Interviewer: How does a binder grip a surface crowded with carboxylates, yet broken up by aromatic rings and a few positive charges? That is the problem at this site on a GNAT family acetyltransferase from Sphingobacterium.

The target sequence is: MVLIRAYELRDRDVVLNIMQENIPAYFAQDEKEDLKYYLDFEMQQFFVLEVDNRVVACSGITVELEEHRAVICWDMVLPAEQGKGYGKKLLEHRIAILKELKTIDRIIVRTSQRTYLFYQKNGFVLNQIVKDYWAKDFDLYSMELLS

The starting nanobody is: QVQLVETGGGLVQPGGSLRLSCTASGFPFKFFGMNWVRQAPGKGLEWLSGITGRGGITYYADSVKGRFTISRDNAKNTLYLQMNSLQPDDTAVYFCAKEKYHFGDPDYSLSRNDYWGQGTQVTVSS

The two are predicted to dock like this:
Amino acid sequence: MVLIRAYELRDRDVVLNIMQENIPAYFAQDEKEDLKYYLDFEMQQFFVLEVDNRVVACSGITVELEEHRAVICWDMVLPAEQGKGYGKKLLEHRIAILKELKTIDRIIVRTSQRTYLFYQKNGFVLNQIVKDYWAKDFDLYSMELLS
Amino acid sequence: QVQLVETGGGLVQPGGSLRLSCTASGFPFKFFGMNWVRQAPGKGLEWLSGITGRGGITYYADSVKGRFTISRDNAKNTLYLQMNSLQPDDTAVYFCAKEKYHFGDPDYSLSRNDYWGQGTQVTVSS
């Protein structure tokens, strides 16, 4: 049974483990500190996906009000659970929420060369590449959802 | 509480060099990009240079590229601007600024900074 729900503090360790399991394939080790800081101090809306009462994926939304936009962030799926459509379910869930907001004009994602094709297949267009932005060999792929 | 303190300004002759420092406190410095911005007498703010939190990526306005070098020392919570080949039109108050978001766009928008130092005066005059 697949369930998407809001993150709760009890999920912190499993979310950090999901990231650890995606290192180094999709994230650099240095980025784990970035996630810790996000969870503790920057989080707005963050979601987990459960399969049979186990958290296997997570993702978030950050609204940048002064820029009239929302950022899709921290999309991660446990490696053993990848390829089952869970990332797309989390993306669709968040896009549905964001499309009901009247205060934003744009939906963007800041991702890397290792994952940008997922967003491209889901309607995002690549706007900018910055080499080594996240870490050595982890480039920024800044993308925007077509309206 | 966030504090940014610039030092290293002063009077210098045309063609000279100065190194500015910005000491940061009250936030985890290494996670945030930082910028240098200046304001010449009677003019608006001009973005000069930016650097990512880890220091791997630097950006420069065309007006200072090749003359100015931004750097940071995350162990000392300090941002630097090395300014070479200074000319009279480089006379300004120089500010360091903290980027608002942990991860931001690699753009040069002044609106992406949420905290600013008090500034340090640089005067280039013969």

Designer: It has to pair charges and cover nonpolar surface without burying polar groups that lack partners. The structures and outcomes discussed here are computed predictions, unverified by measurement. Numbering runs sequentially along each chain, and each mutant is compared with the parent, the best design so far.

Interviewer: Does lysine in place of Ile57, in CDR2, disrupt association with the target?

Designer: Yes, predicted association is severely disrupted. Isoleucine rests against the target's Asp132 and Tyr133, whereas the mutant has no reliable placement. Nonpolar contact may matter more here than a charge complementary to the aspartate.

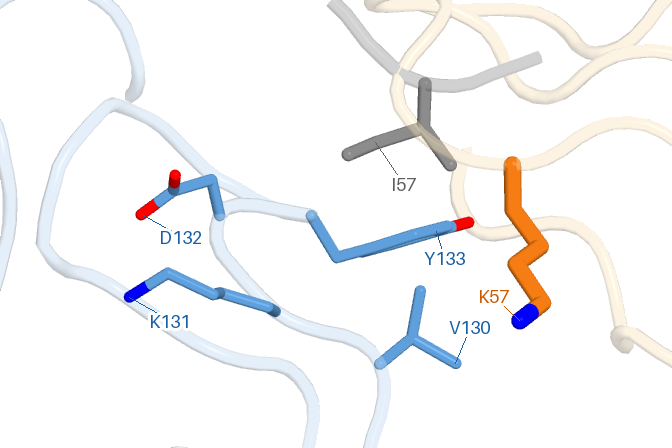
Lysine (orange) in place of Ile57 (gray), with target residues Val130 to Tyr133 in blue. These views use one predicted model apiece and draw its polar contacts as dashes; the text goes by what most predictions agree on, which may be fewer bonds.

Interviewer: Does the mutant with phenylalanine in place of Pro106, in CDR3, show enhanced affinity over the parent?

Designer: No, predicted affinity is comparable. The ring keeps proline's contacts with the target's Val130 and Leu140 and adds Gln128 and Tyr133. Touching more residues brings no clear benefit, so proline stays.

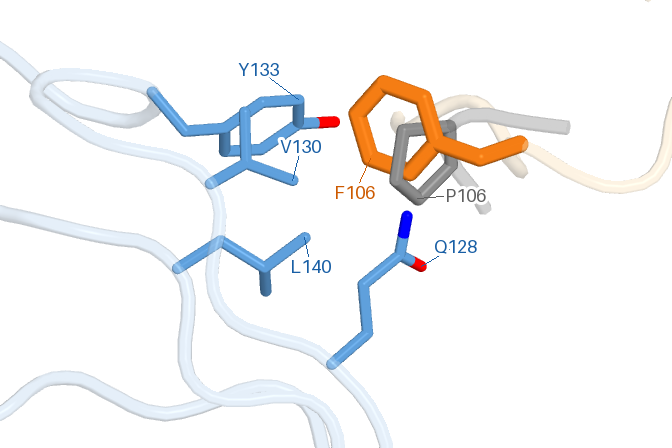
Phenylalanine in place of Pro106, with the target's Gln128, Val130, Tyr133 and Leu140.

Interviewer: If arginine in place of Lys30, in CDR1, were the only difference, would binding remain the same?

Designer: No, it is expected to decrease sharply. Lysine forms a salt bridge with the target's Glu33, and the arginine mutant cannot be placed with confidence. The charge is conserved, so side-chain shape may be responsible.

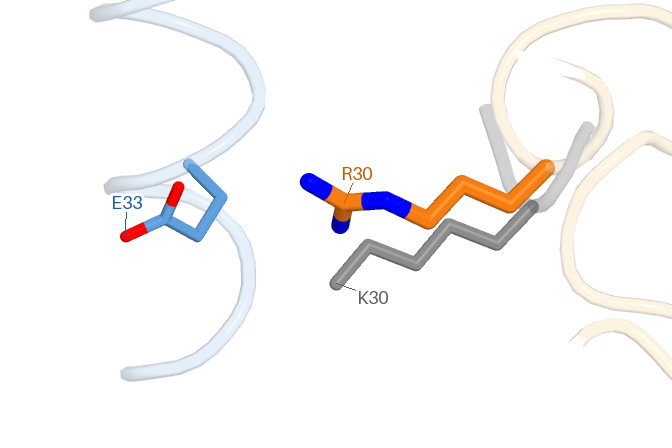
Arginine in place of Lys30, with the target's Glu33.

Interviewer: Does tyrosine in place of Phe103, in CDR3, disrupt association?

Designer: Yes, badly, according to the prediction. Phenylalanine lies against the target's Asp34 and Trp134, while its backbone hydrogen-bonds to Arg110. With tyrosine the binding arrangement becomes uncertain, perhaps because the rigid ring holds the added hydroxyl where it fits poorly.

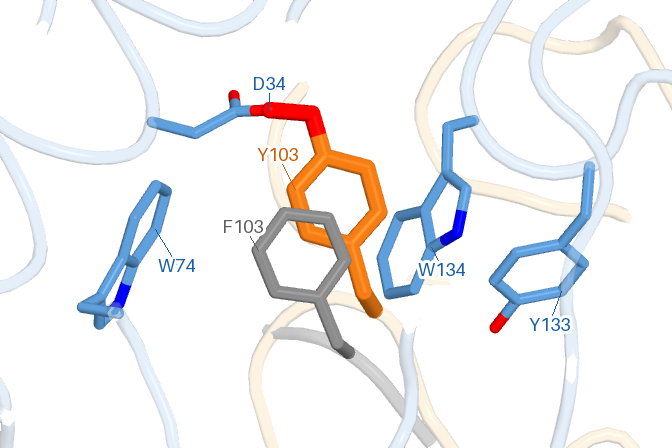
Tyrosine in place of Phe103, with the target's Asp34, Trp74, Tyr133 and Trp134.

Interviewer: Does tyrosine in place of Arg112, also in CDR3, enhance affinity?

Designer: No, modelled affinity is diminished. Arginine only grazes the target's Glu67 and Arg69, and the tyrosine mutant has no dependable fit, so the contacts leave the loss unexplained.

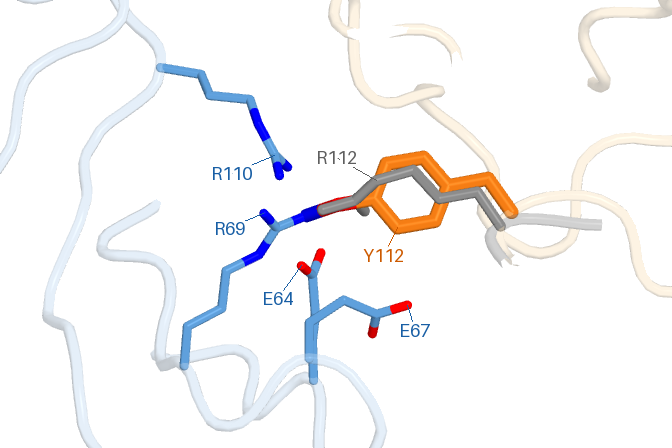
Tyrosine in place of Arg112, with the target's Glu64, Glu67, Arg69 and Arg110.

Interviewer: With leucine in place of Arg112, would binding remain the same?

Designer: No, it is predicted to increase, and this mutant becomes the parent. Leucine settles against the target's Glu67, which also gains a salt bridge from the binder's Lys100 and contact with its Tyr101. The binder's Asp107 gains a hydrogen bond to target Gln128, while its Arg54 loses one to the backbone of target Asp30. A compact, neutral side chain may let the loop sit better near the target's positive Arg69.

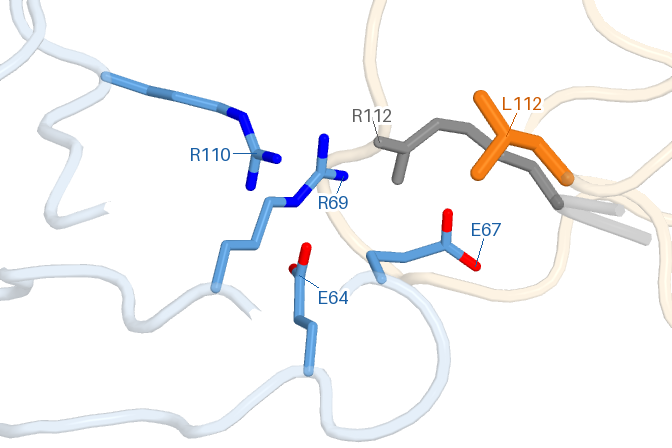
Leucine in place of Arg112, with the target's Glu64, Glu67, Arg69 and Arg110.

Interviewer: Does histidine in place of Tyr101, in CDR3, disrupt association?

Designer: Yes, computed association is much weaker. Tyrosine spans the target's Glu64 and Glu67, but the smaller ring reaches only Glu64. The binder's Arg54 regains its bond to target Asp30, evidently without compensating.

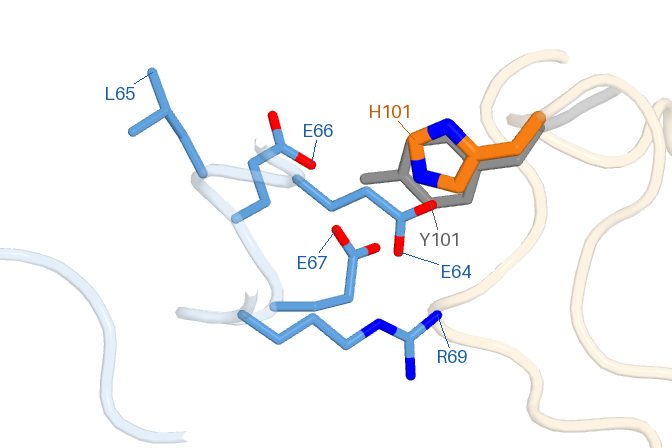
Histidine in place of Tyr101, with the target's Glu64 to Glu67 and Arg69.

Interviewer: Does the mutant with valine in place of Leu112 show enhanced affinity?

Designer: No, expected affinity is comparable, and leucine stays. The shorter valine loses steady contact with the target's Glu67 at little cost. That suggests leucine's advantage lies less in this contact than in replacing arginine with something modest and aliphatic.

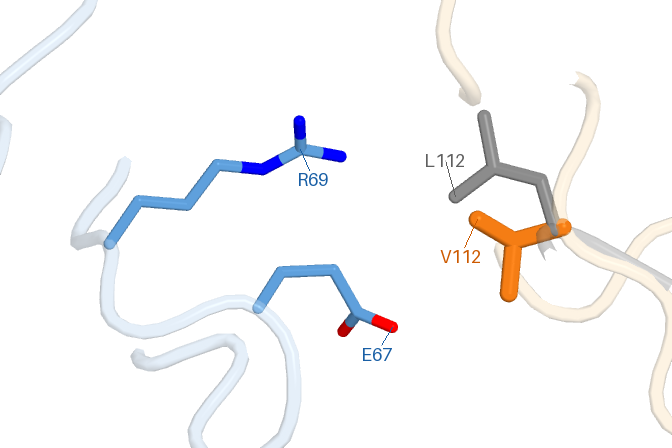
Valine in place of Leu112, with the target's Glu67 and Arg69.

Interviewer: If phenylalanine in place of Tyr101 were the only change, would binding remain the same?

Designer: No, predicted binding decreases. The ring still meets the target's Glu64 but leaves Glu67. The binder's Phe103 also loses its backbone bond to target Arg110, and its Pro106 leaves target Val130. The penalty is milder than with histidine, suggesting that both ring and hydroxyl contribute.

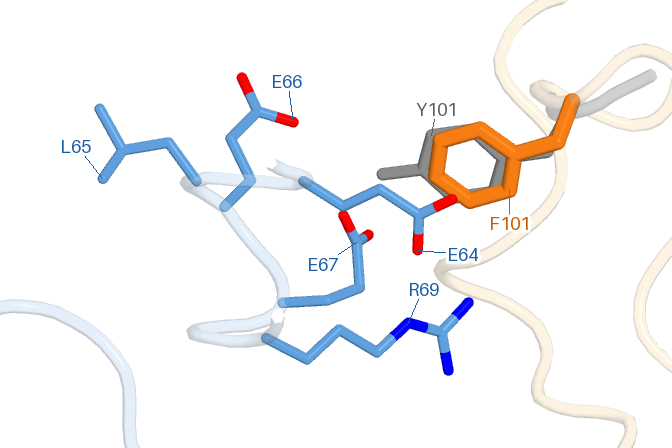
Phenylalanine in place of Tyr101, with the target's Glu64 to Glu67 and Arg69.

Interviewer: Do arginine in place of Lys100 and serine in place of His102, together in CDR3, disrupt association?

Designer: Yes, modelled association suffers greatly. Lysine makes salt bridges to the target's Glu66 and Glu67, whereas arginine merely touches Glu66. Histidine hydrogen-bonds to the target's Asp34 and Glu42, whereas the shorter serine bonds only to Glu42. The binder's Phe103 also loses its hold on target Arg110 and Trp134. Neither change can be blamed alone.

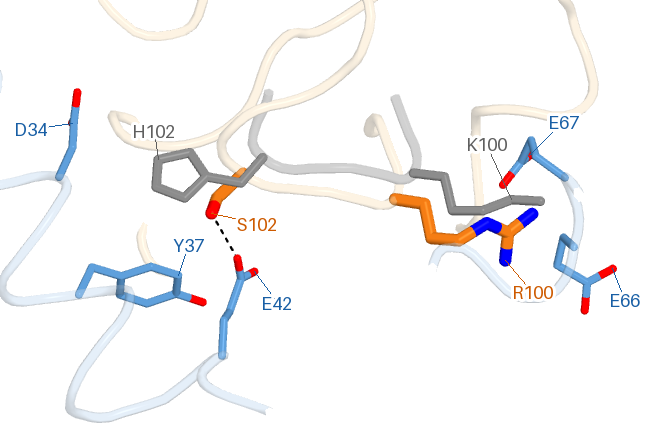
Arginine in place of Lys100 and serine in place of His102, with the target's Asp34, Tyr37, Glu42, Glu66 and Glu67.

Interviewer: Does the mutant with glutamate in place of Ile57 and glycine in place of Tyr101 show enhanced affinity?

Designer: No, predicted affinity is greatly diminished, and no trustworthy arrangement emerges. Glutamate could repel the target's Asp132, which isoleucine touches, and glycine removes the ring lying against its Glu64 and Glu67. Either or both could be responsible.

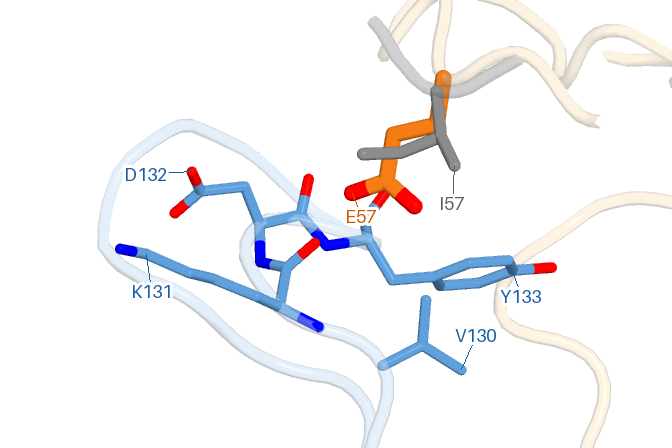
Glutamate in place of Ile57, laid onto the parent's pose, with the target's Val130 to Tyr133.

Interviewer: With only valine in place of Phe103, would binding remain the same?

Designer: No, it is expected to fall steeply. Valine retains contact with the target's Trp134, but the Asp34 contact and the backbone bond to Arg110 disappear. It is probably too short to fill this space.

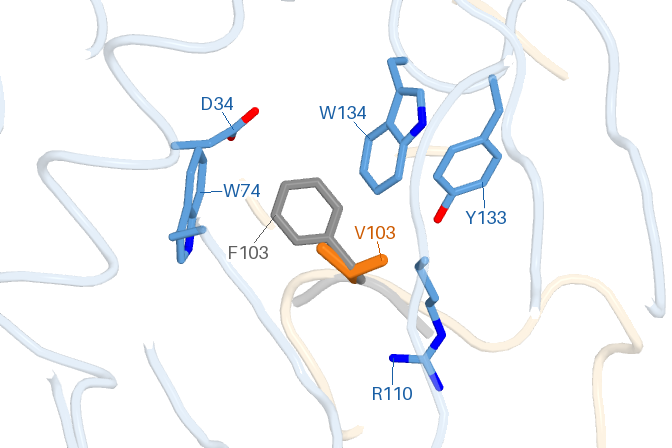
Valine in place of Phe103, with the target's Asp34, Trp74, Arg110 and Trp134.

Interviewer: Do aspartate in place of Pro28, in CDR1, and arginine in place of Phe103 disrupt association?

Designer: No, predicted association is promoted, and both changes pass into the parent. Aspartate keeps proline's contact with the target's Tyr37 and adds a hydrogen bond. Arginine forms salt bridges with the target's Glu31 and Asp34 and lies against Trp74 and Trp134, a natural setting for a long, flat-tipped cation. The backbone bond to target Arg110 goes, as do contacts with its Leu140 and Gln128, while the binder's Tyr59 now meets target Val130. Arginine's chemistry looks persuasive, but neither change is tested alone.

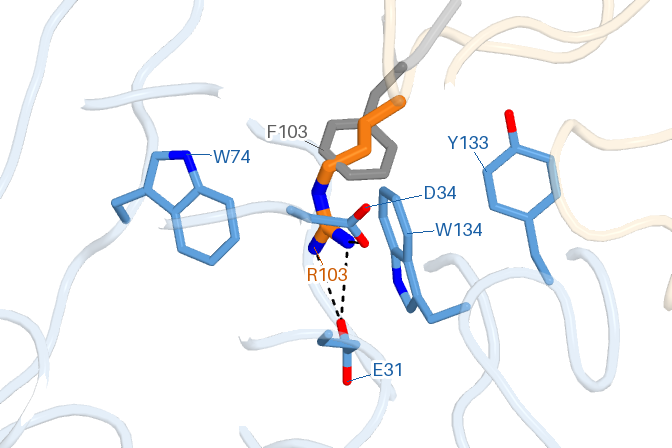
Arginine in place of Phe103, with the target's Glu31, Asp34, Trp74 and Trp134.

Interviewer: Does leucine in place of Tyr101 enhance affinity over this parent?

Designer: No, computed affinity is far lower. Tyrosine here both touches and hydrogen-bonds to the target's Glu67, while leucine, with no donor group, keeps only Glu64. The binder's Leu112 also leaves target Glu67, and its Asp28 loses the bond to target Tyr37, so tyrosine may help seat the wider interface.

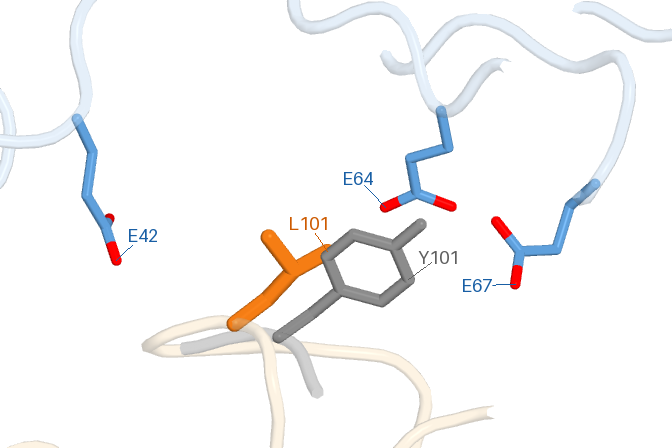
Leucine in place of Tyr101, with the target's Glu42, Glu64 and Glu67.

Interviewer: If phenylalanine in place of Tyr59, in CDR2, were the only difference, would binding remain the same?

Designer: No, it is predicted to increase, and the change is kept. Tyrosine touches the target's Val130, while phenylalanine reaches Tyr133 as well. Shedding the hydroxyl may suit this largely nonpolar patch.

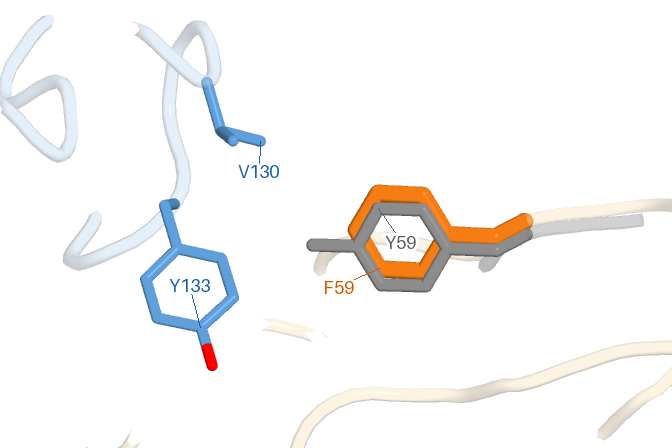
Phenylalanine in place of Tyr59, with the target's Val130 and Tyr133.

Interviewer: Which design ranks highest overall?

Designer: The one carrying Asp28, Phe59, Arg103 and Leu112. It has a confidently modelled interface and is predicted to bind far better than the starting nanobody.

Its sequence is: QVQLVETGGGLVQPGGSLRLSCTASGFDFKFFGMNWVRQAPGKGLEWLSGITGRGGITFYADSVKGRFTISRDNAKNTLYLQMNSLQPDDTAVYFCAKEKYHRGDPDYSLSLNDYWGQGTQVTVSS

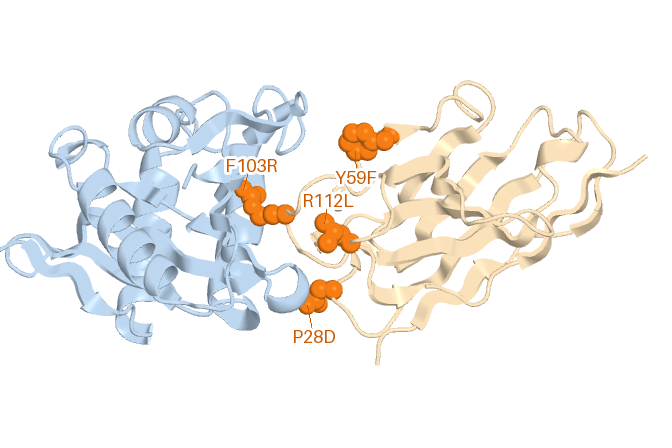
The final complex, with the target pale blue, the binder pale orange and side chains differing from the start as orange spheres.

Interviewer: What does this target want from a binder?

Designer: The predictions favor precisely placed cations and hydrogen-bond donors against its acids. In CDR3, that means Lys100 for the target's Glu66 and Glu67, Tyr101 for its Glu64 and Glu67, His102 for its Asp34 and Glu42, and Arg103 where its acids meet tryptophans, at least with Asp28 in the binder's CDR1. The binder's Lys30 and Arg54 pair with further acids, and its Asp105 answers the target's Arg110.

They also favor nonpolar side chains at binder positions 57, 59 and 106, along the target's stretch from Val130 to Tyr133, and leucine or valine at binder position 112. They disfavor charge at the binder's position 57, tyrosine or valine at 103, arginine or tyrosine at 112, and every replacement tried for Tyr101. Even conservative changes call for care: arginine in place of Lys30 keeps the charge, yet sharply weakens predicted binding.